User: The target is a bacterial DUF779 domain-containing protein.

Target sequence: MVETLSILKPGPIEEFPDLVYVLKHPGTGRYGCFCHDGVHGLACFSTEGGAFRFSEWIDLSGMQSLEMSFDEAREVAKGRPMPVVALMLLDSIREPKVHFVR

Starting antibody Fv, each chain numbered sequentially: VH: QVQLVESGGGVVRPGRSLRLSCAASGFTFSVGPSNWVRQAPGKGLEWVAYIKSDGSKKYYRDSVKGRFTISRDDSKNTLYLQMNSLRTEDTAVYYCARKQFKTISLDIRGPYMEVWGLGTTVTVSS VL: DIVMTQSPLSLSVTPGEPASISCRSSQSLYRDVLGYMLDWYLQKPGHSPQLLIYLDSMRASGVPDRFSGSGSGTEYTLKISRVEAEDVGVYYCMQTYQFPYTFGQGTKLEIK

Predicted complex (target, then binder):
């Protein structure tokens, strides 16, 4: 198995799915992000339905869900301006899994 | 600082109309859905109406459907409740409340917060 | 409509002691990703309500960590680890699972 970015990715692959959904506004290019316990992260989800429920709850109008690999999502998170420092799996919003990208 | 200030309350007879306003200051109104919640004298809280941040969905408690209309005007940063055919059981303090996520940068929604107004009193009596 | 039932309806607490308020829903409030869609509010005397807890267990911005929420299924609890004088008021649970949103009856907390 080839490990992409293995030096910079200490967390186990089994904790994040290989494919995730993120939220992007196609008109503005903005991504859906969330702050939990002082950590700011790119929101991602195992399912498209989960992404949609989050977007409705947080009232992010006009968002599109995008399926991408874990590695692609990590690169998107790295490209977000500060204070985004992580990828945040919100399959349970109260117990997010956090993967730091900085 | 975000503040919500309601106005338009008063004393009216049954069958009359009032329009409540809820003006926001400190932030634009565009961030989250808005609600009207009322509290009759000496009673608990009762949800009245909801409007989605883009205005696309509105919901009402059954006892006010057909009589009350929630709306918003983003250019004036103001939420409204038009109350027609008022009844004595509509007597209450009316609060506006707005669900809001703290925005830290262009891409970030912060933790959930809710801003409530000070309330405006509506009295419907014969 | 979802009925929210609070207990106790009133409690008197010695300062520094814990307090616990229960809320029961007539059906589950669970939604995948979001968890239990139940919020807790405090209305201090003479003031408008303020959000304490959202989604059953998440503290709203600026709420002290002595407030905690928990629950599952149809049973929800707000705990105050050490009651302070400023915690006096009426506590409400509210479900946001479906319209119409509904509140519990309220629990009045007083200091002994």
């Amino acid at each position: 198995m080839v490990e992409t970015l293995s030096i910079l990715k200490p967390g186990p692959i089994e904790e994040f799915p290989d494919l995730v959904y993120v939220l992007k506004h196609p008109g503005t290019g903005r991504y859906g992000c969330f702050c939990h316990d002082g950590v700011h992260g790119l929101a991602c989800f195992s399912t498209e339905g989960g992404a949609f429920r989050f977007s409705e709850w947080i009232d992010l109008s006009g968002m599109q869900s995008l399926e991408m690999s874990f590695d692609e999502a990590r690169e998107v998170a790295k490209g977000r301006p500060m204070p985004v420092v992580a990828l945040m799996l919100l399959d349970s919003i109260r117990e997010p899994k956090v993967h730091f990208v900085r | 600082q975000v503040q919500l200030v309601e106005s338009g309350g008063g004393v009216v007879r049954p069958g009359r109309s009032l329009r409540l306003s809820c003006a926001a200051s400190g932030f634009t109104f565009s961030v989250g859905p808005s609600n009207w919640v009322r509290q009759a004298p000496g009673k608990g809280l009762e949800w009245v109406a909801y409007i989605k941040s883009d205005g696309s969905k509105k919901y009402y408690r059954d006892s006010v459907k057909g009589r009350f209309t929630i709306s918003r005007d983003d250019s004036k940063n103001t939420l409204y409740l038009q109350m027609n055919s008022l009844r004595t059981e509509d007597t209450a303090v009316y609060y506006c409340a707005r669900k809001q996520f703290k925005t830290i940068s262009l891409d970030i929604r912060g933790p959930y917060m809710e801003v409530w107004g000070l309330g405006t009193t509506v009295t419907v009596s014969s | 409509d979802i009925v929210m039932t609070q207990s106790p309806l009133s409690l008197s607490v010695t300062p520094g002691e814990p307090a616990s308020i229960s809320c029961r829903s007539s059906q589950s409030l669970y939604r995948d990703v979001l968890g239990y869609m139940l919020d807790w509010y405090l209305q201090k005397p003479g003031h408008s309500p303020q959000l304490l807890i959202y989604l059953d267990s998440m503290r709203a911005s600026g709420v002290p960590d002595r407030f905690s929420g928990s629950g599952s299924g149809t049973e929800y609890t707000l705990k105050i680890s050490r009651v302070e004088a400023e915690d006096v008021g009426v506590y409400y649970c509210m479900q946001t699972y479906q319209f119409p949103y509904t509140f519990g009856q309220g629990t009045k907390l007083e200091i002994k």

Reply: All structures and binding outcomes here are computed predictions, not measurements.

User: The first trial is light L34→D + M58→Y. The old residues rest on target W57 and R94, respectively. Is the variant predicted to hold on as well as before?

Reply: No, far less well. No reliable pose emerges, so contacts cannot explain it. Placing a charge beside target W57 may be costly.

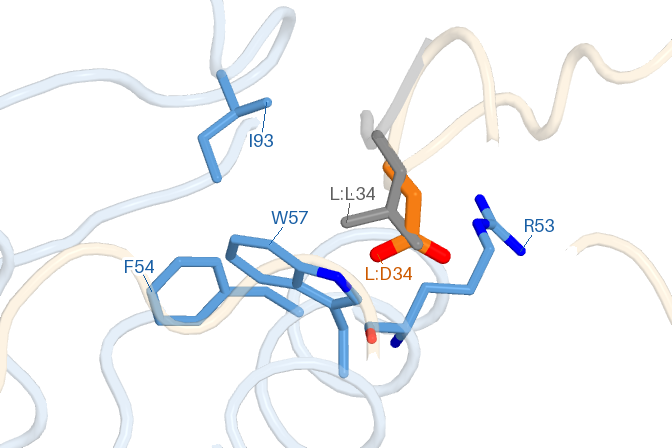
Light L34→D overlaid on the earlier pose near target W57, with the old side chain gray, the new orange and target residues blue. These views use one predicted model apiece and draw its polar contacts as dashes; the text follows the consensus of the predictions, so the two can differ.

User: In CDR-H3, heavy R109 touches target I58 and L60 and pairs backbones with C35, while heavy G110 grazes target F34 and C35. Can R109→Y + G110→L be regarded as beneficial?

Reply: Yes, predicted binding improves, making this the current lead. Heavy Y109 lies against target C33, H40 and P83. Heavy L110 pairs backbones with target C33 and reaches F54 and I58, probably covering hydrophobic surface that glycine cannot.

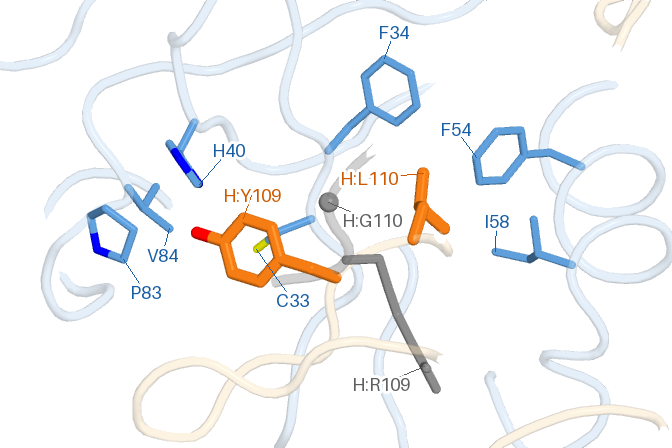
Heavy R109→Y + G110→L near target C33, H40, F54 and I58.

User: Heavy I108 pairs with the target's Y31–C33 strand, heavy L110 touches target C33, F54 and I58, and heavy Y112 has no stable contact. Should I108→V + L110→F + Y112→G bind less or more avidly?

Reply: More avidly, by prediction, and all three carry forward. Heavy V108 keeps the pairing, while heavy F110 meets target G32, F34, F54, I58 and L60. The ring plausibly fills this pocket better, though its effect is not isolated.

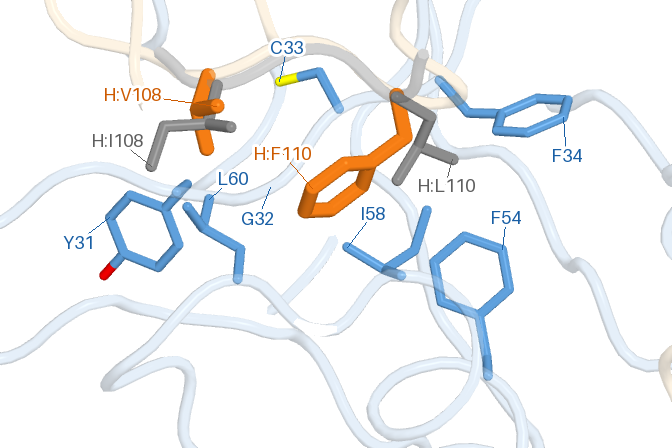
Heavy L110→F + I108→V near target C33, F54 and L60.

User: Judge heavy G32→N + S53→Y + F101→I. The glycine grazes target D59, the serine hydrogen-bonds to D59 and S61, and the phenylalanine touches I58 and L60. Does predicted binding drop?

Reply: Yes, sharply. Heavy N32 has no stable contact, heavy I101 keeps only target L60, and heavy Y53 lies across target D59–S61 without serine's side-chain bonds. Losing those, and the salt bridge from heavy K52 to target D59, may be the cost.

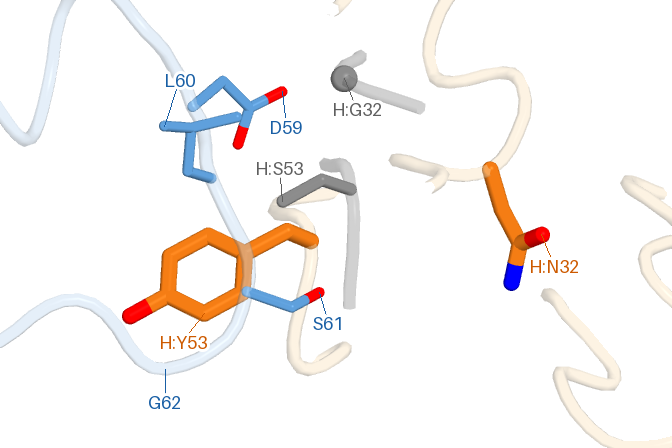
Heavy S53→Y + G32→N near target D59 and S61.

User: Heavy K99 bonds to target W57's backbone, heavy T103 touches target R30, and heavy V108 touches target L60 and M63. Up, down or flat: predicted binding after K99→R + T103→L + V108→I?

Reply: Up, and this becomes the current lead. Heavy R99 keeps the bond and also leans on target W57, while heavy L103 and I108 both touch target R30. Heavy Y109 gains a hydrogen bond to target H40. The larger side chains may fit more snugly.

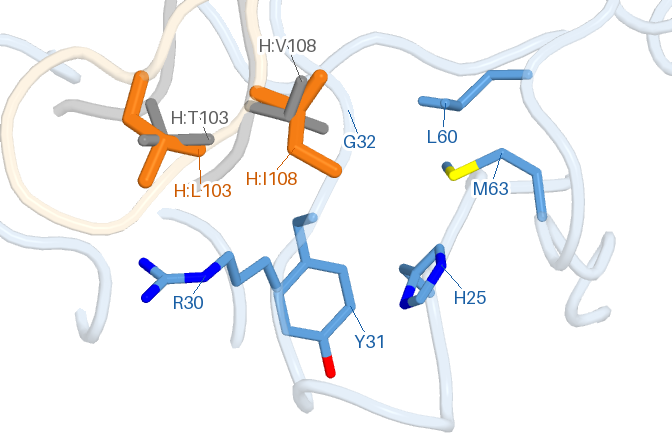
Heavy V108→I + T103→L near target R30 and L60.

User: Heavy R99 holds target W57, heavy S105 touches target P81, and light D56 forms a salt bridge with target R94. Does heavy R99→Y + heavy S105→L + light D56→Y improve or worsen predicted binding?

Reply: It worsens it greatly. Heavy L105 still meets target P81, but heavy Y99 has no lasting contact and light Y56 merely rests on target R94. The lost polar links probably matter.

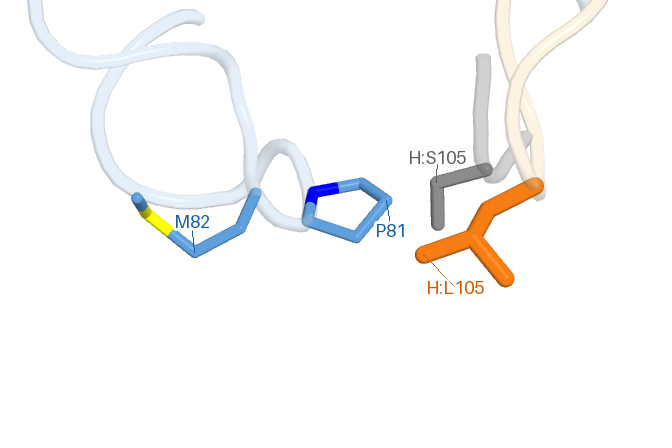
Heavy S105→L near target P81 and M82.

User: Heavy S53 bonds to target D59 and S61, heavy L106 touches target P81, and light V33 pairs backbones with target I93. Does heavy S53→R + heavy L106→A + light V33→F hold on as well as before?

Reply: No, its predicted hold is far weaker. Heavy R53 lacks serine's side-chain bonds, heavy A106 leaves target P81, and light F33 meets target R53 and D91 without the backbone pairing. Both enlarged positions may be too cramped.

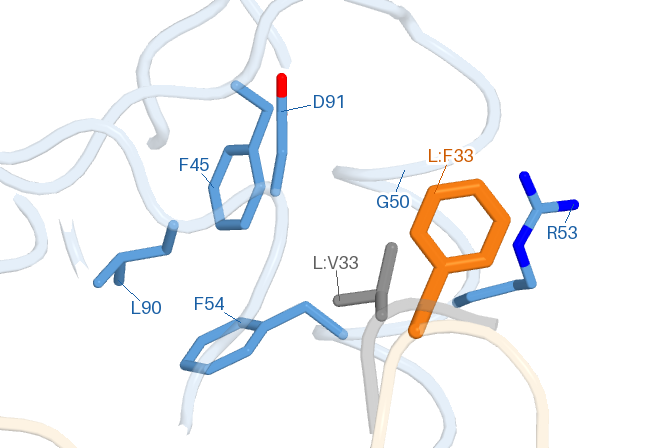
Light V33→F near target G50, R53 and D91.

User: Heavy I108 touches target R30 and L60, light D32 forms a salt bridge with target R53, and light L55 touches target W57 and I93. Is heavy I108→V + light D32→G + light L55→P beneficial?

Reply: No, it is predicted to be highly detrimental. Light G32 loses the bridge, and light P55 loses target I93. Heavy V108 keeps its strand pairing and served in an earlier lead, so the light swaps seem likelier causes.

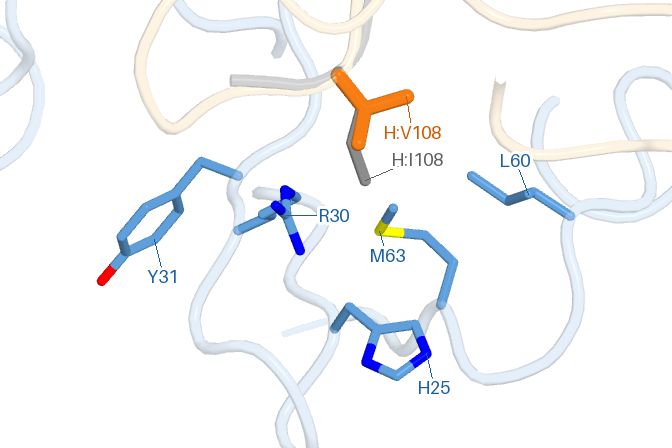
Heavy I108→V near target R30, L60 and M63.

User: Heavy F101 touches target I58 and L60, heavy I108 pairs with the target strand, and heavy Y109 covers target C33–C35 and H40. Should F101→N + I108→F + Y109→D bind less or more avidly?

Reply: Far less avidly, by prediction. The pose shifts, heavy N101 and D109 disengage, and heavy F108 only brushes target C33. Small polar groups probably suit this largely hydrophobic surface poorly.

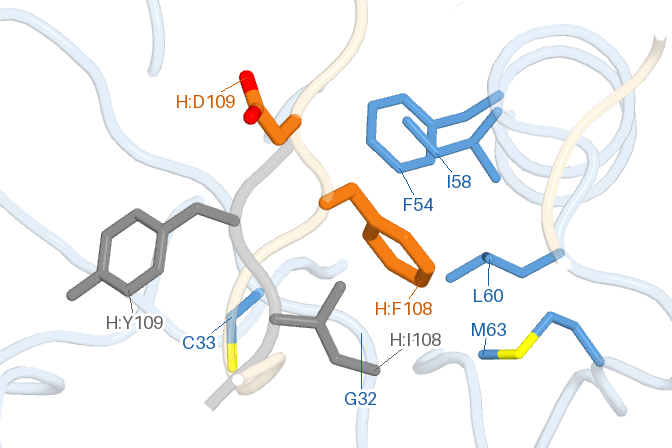
Heavy I108→F + Y109→D near target C33 and F54, with the old binder overlaid on the new pose.

User: Judge heavy K52→Y + Y109→H. The lysine forms a salt bridge with target D59, and the tyrosine bonds to target H40. Does predicted binding drop?

Reply: Yes, it drops. Heavy Y52 touches target D59 without pairing charges. Heavy H109 keeps the bond to target H40 but leaves F34 and C35. Either loss could contribute.

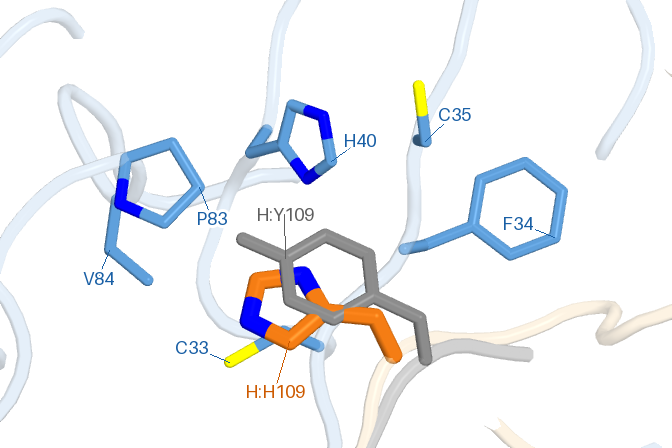
Heavy Y109→H near target C33, H40 and P83.

User: Heavy K52, R99 and I104 meet target D59, W57 and P83, respectively. Up, down or flat: predicted binding after K52→R + R99→K + I104→N?

Reply: About flat, so the current lead stays. Heavy R52 preserves the salt bridge, heavy K99 only skims target W57 and I58, and heavy N104's backbone bonds to target R30. Small gains and losses may cancel.

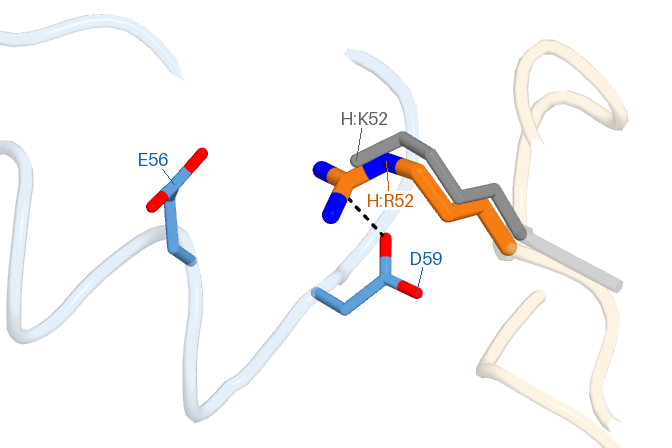
Heavy K52→R near target E56 and D59.

User: Heavy P33 and Y50 both contact target D59, and light L34 rests on target F54 and W57. Does heavy P33→Q + heavy Y50→L + light L34→Q improve or worsen predicted binding?

Reply: It worsens it. Heavy Q33's backbone bonds to target D59, and light Q34 bonds to target R53's backbone. That apparently cannot offset losing target F54, along with D59's hydrogen bond from heavy Y50 and salt bridge from heavy K52.

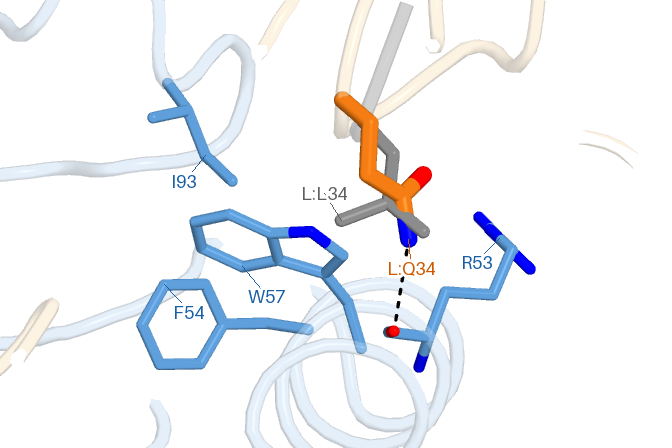
Light L34→Q near target R53, F54 and W57.

User: Heavy F29 has no stable contact, heavy D107 forms a salt bridge with target R80, and heavy Y109 covers target C33–C35 and H40. Does F29→I + D107→Q + Y109→G hold on as well as before?

Reply: No, the predicted hold is much weaker. None of the new residues settles on the target. Removing both the charge and the ring probably loosens CDR-H3.

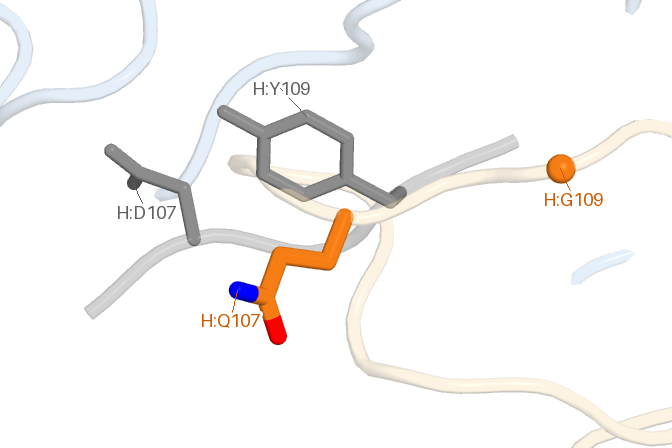
Heavy D107→Q + Y109→G, with the old binder overlaid on the new pose and no target residue close enough to draw.

User: Heavy D54 skims target S61, and light D56 pairs with target R94. Can heavy D54→Y + light D56→E be regarded as beneficial?

Reply: No, it is strongly detrimental in the predictions. Yet heavy Y54 rests on target S61 and light E56 keeps the salt bridge, so local contacts do not explain it. Farther away, heavy Y109 loses its bond to target H40.

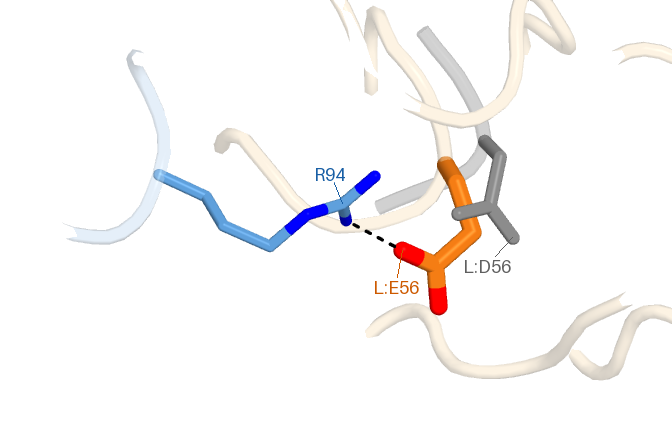
Light D56→E near target R94.

User: Heavy R99 bonds to target W57's backbone, and heavy Y109 to target H40. Should R99→I + Y109→N bind less or more avidly?

Reply: It is predicted to bind far less avidly. Both positions disengage and the pose shifts, perhaps because the shorter side chains cannot reach the old partners.

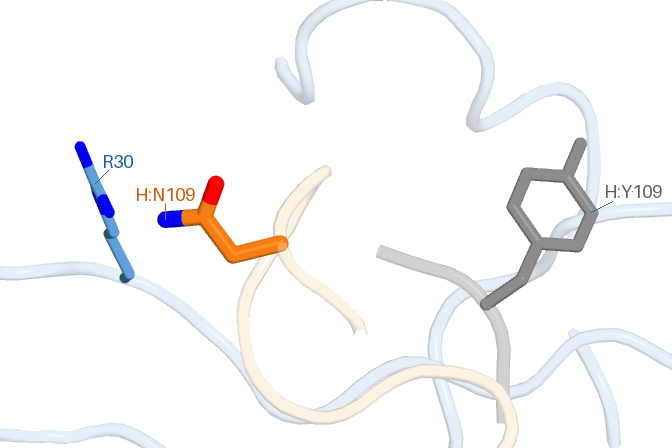
Heavy Y109→N near target R30, with the old binder overlaid on the new pose.

User: Judge heavy S53→Y + light L34→F. The serine bonds to target D59 and S61, and the leucine touches target F54 and W57. Does predicted binding drop?

Reply: Yes, steeply. Heavy Y53 spreads over target D59–S61, and light F34 adds target R53 and I93. Broader contact apparently cannot replace serine's hydrogen bonds, and the rings may crowd their neighbours.

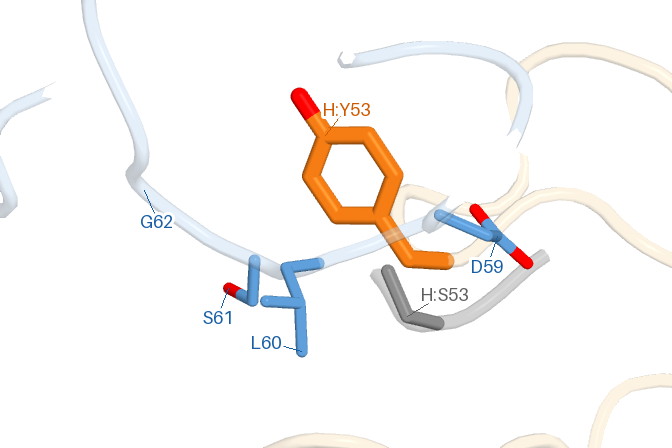
Heavy S53→Y near target D59, L60 and S61.

User: Heavy F101 touches target I58 and L60, while heavy D107 links to target R80 and Y31's backbone. Up, down or flat: predicted binding after F101→I + D107→E?

Reply: Up, making this the current lead. Heavy E107 keeps both links and reaches target P81, while heavy I101 retains target L60. Heavy S30 and V31 gain bonds to target S61. A longer acid and closer CDR-H1 contact may both help.

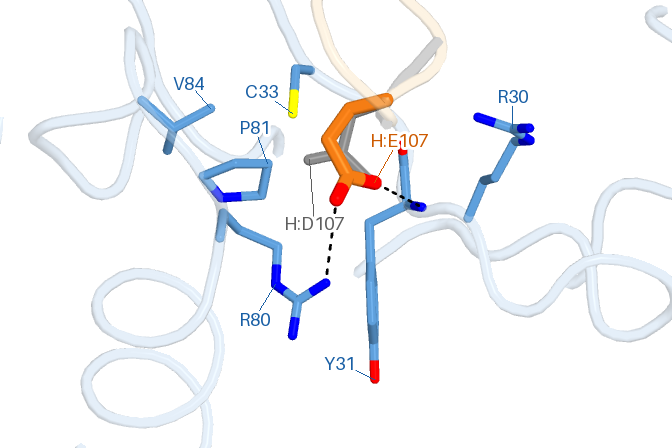
Heavy D107→E near target Y31, R80 and P81.

User: Heavy S105 bonds to target M82's backbone, and heavy F110 fills the pocket around target F54, I58 and L60. Does S105→T + F110→G improve or worsen predicted binding?

Reply: It worsens it greatly. Heavy T105 keeps its bond, but heavy G110 only grazes target I58 and loses the backbone pairing with C33. Removing the ring is the likeliest cause.

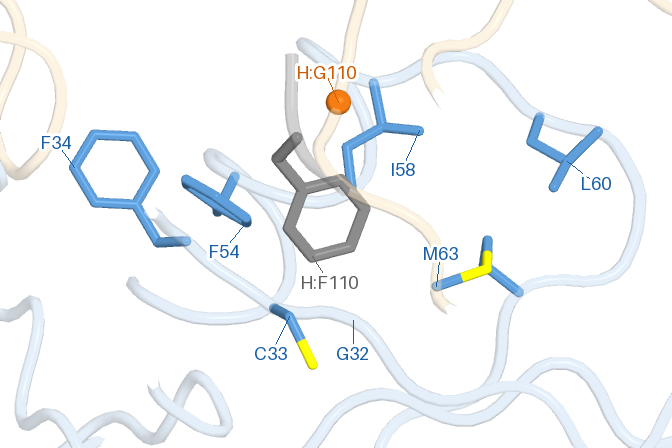
Heavy F110→G near target C33, F54, I58 and L60.

User: Which design comes out best overall?

Reply: The current lead, predicted to bind far better than the start. It carries heavy K99→R + F101→I + T103→L + D107→E + R109→Y + G110→F, all in CDR-H3.

Final sequence: VH: QVQLVESGGGVVRPGRSLRLSCAASGFTFSVGPSNWVRQAPGKGLEWVAYIKSDGSKKYYRDSVKGRFTISRDDSKNTLYLQMNSLRTEDTAVYYCARRQIKLISLEIYFPGMEVWGLGTTVTVSS VL: DIVMTQSPLSLSVTPGEPASISCRSSQSLYRDVLGYMLDWYLQKPGHSPQLLIYLDSMRASGVPDRFSGSGSGTEYTLKISRVEAEDVGVYYCMQTYQFPYTFGQGTKLEIK

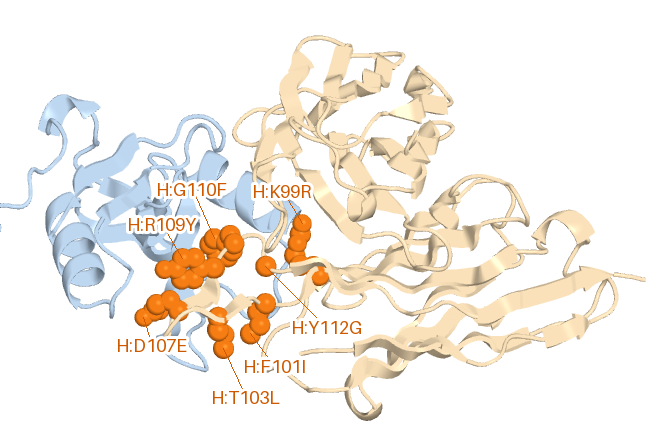
The final complex, with the target pale blue, the binder pale orange and side chains that differ from the start as orange spheres.

User: What does this target want from a binder?

Reply: The predictions favor a CDR-H3 that pairs backbones with target Y31 and C33. On the heavy chain, they favor a branched hydrophobic residue at 108, tyrosine at 109 against target H40, and phenylalanine at 110 in the hydrophobic pocket. Around these belong an acid at heavy 107 for target R80, a long basic residue at heavy 99 for target W57, and a positive charge at heavy 52 beside serine at 53 for target D59.

On the light chain, they favor aspartates at 32 and 56 facing target R53 and R94, with aliphatic residues at 33, 34 and 55 around target W57 and I93.

Because the swaps come in groups, these preferences are inferences. The predictions argue against bulk at heavy 53, small replacements for the rings at heavy 109 and 110, polar residues at light 34, and removing charges from the salt bridges.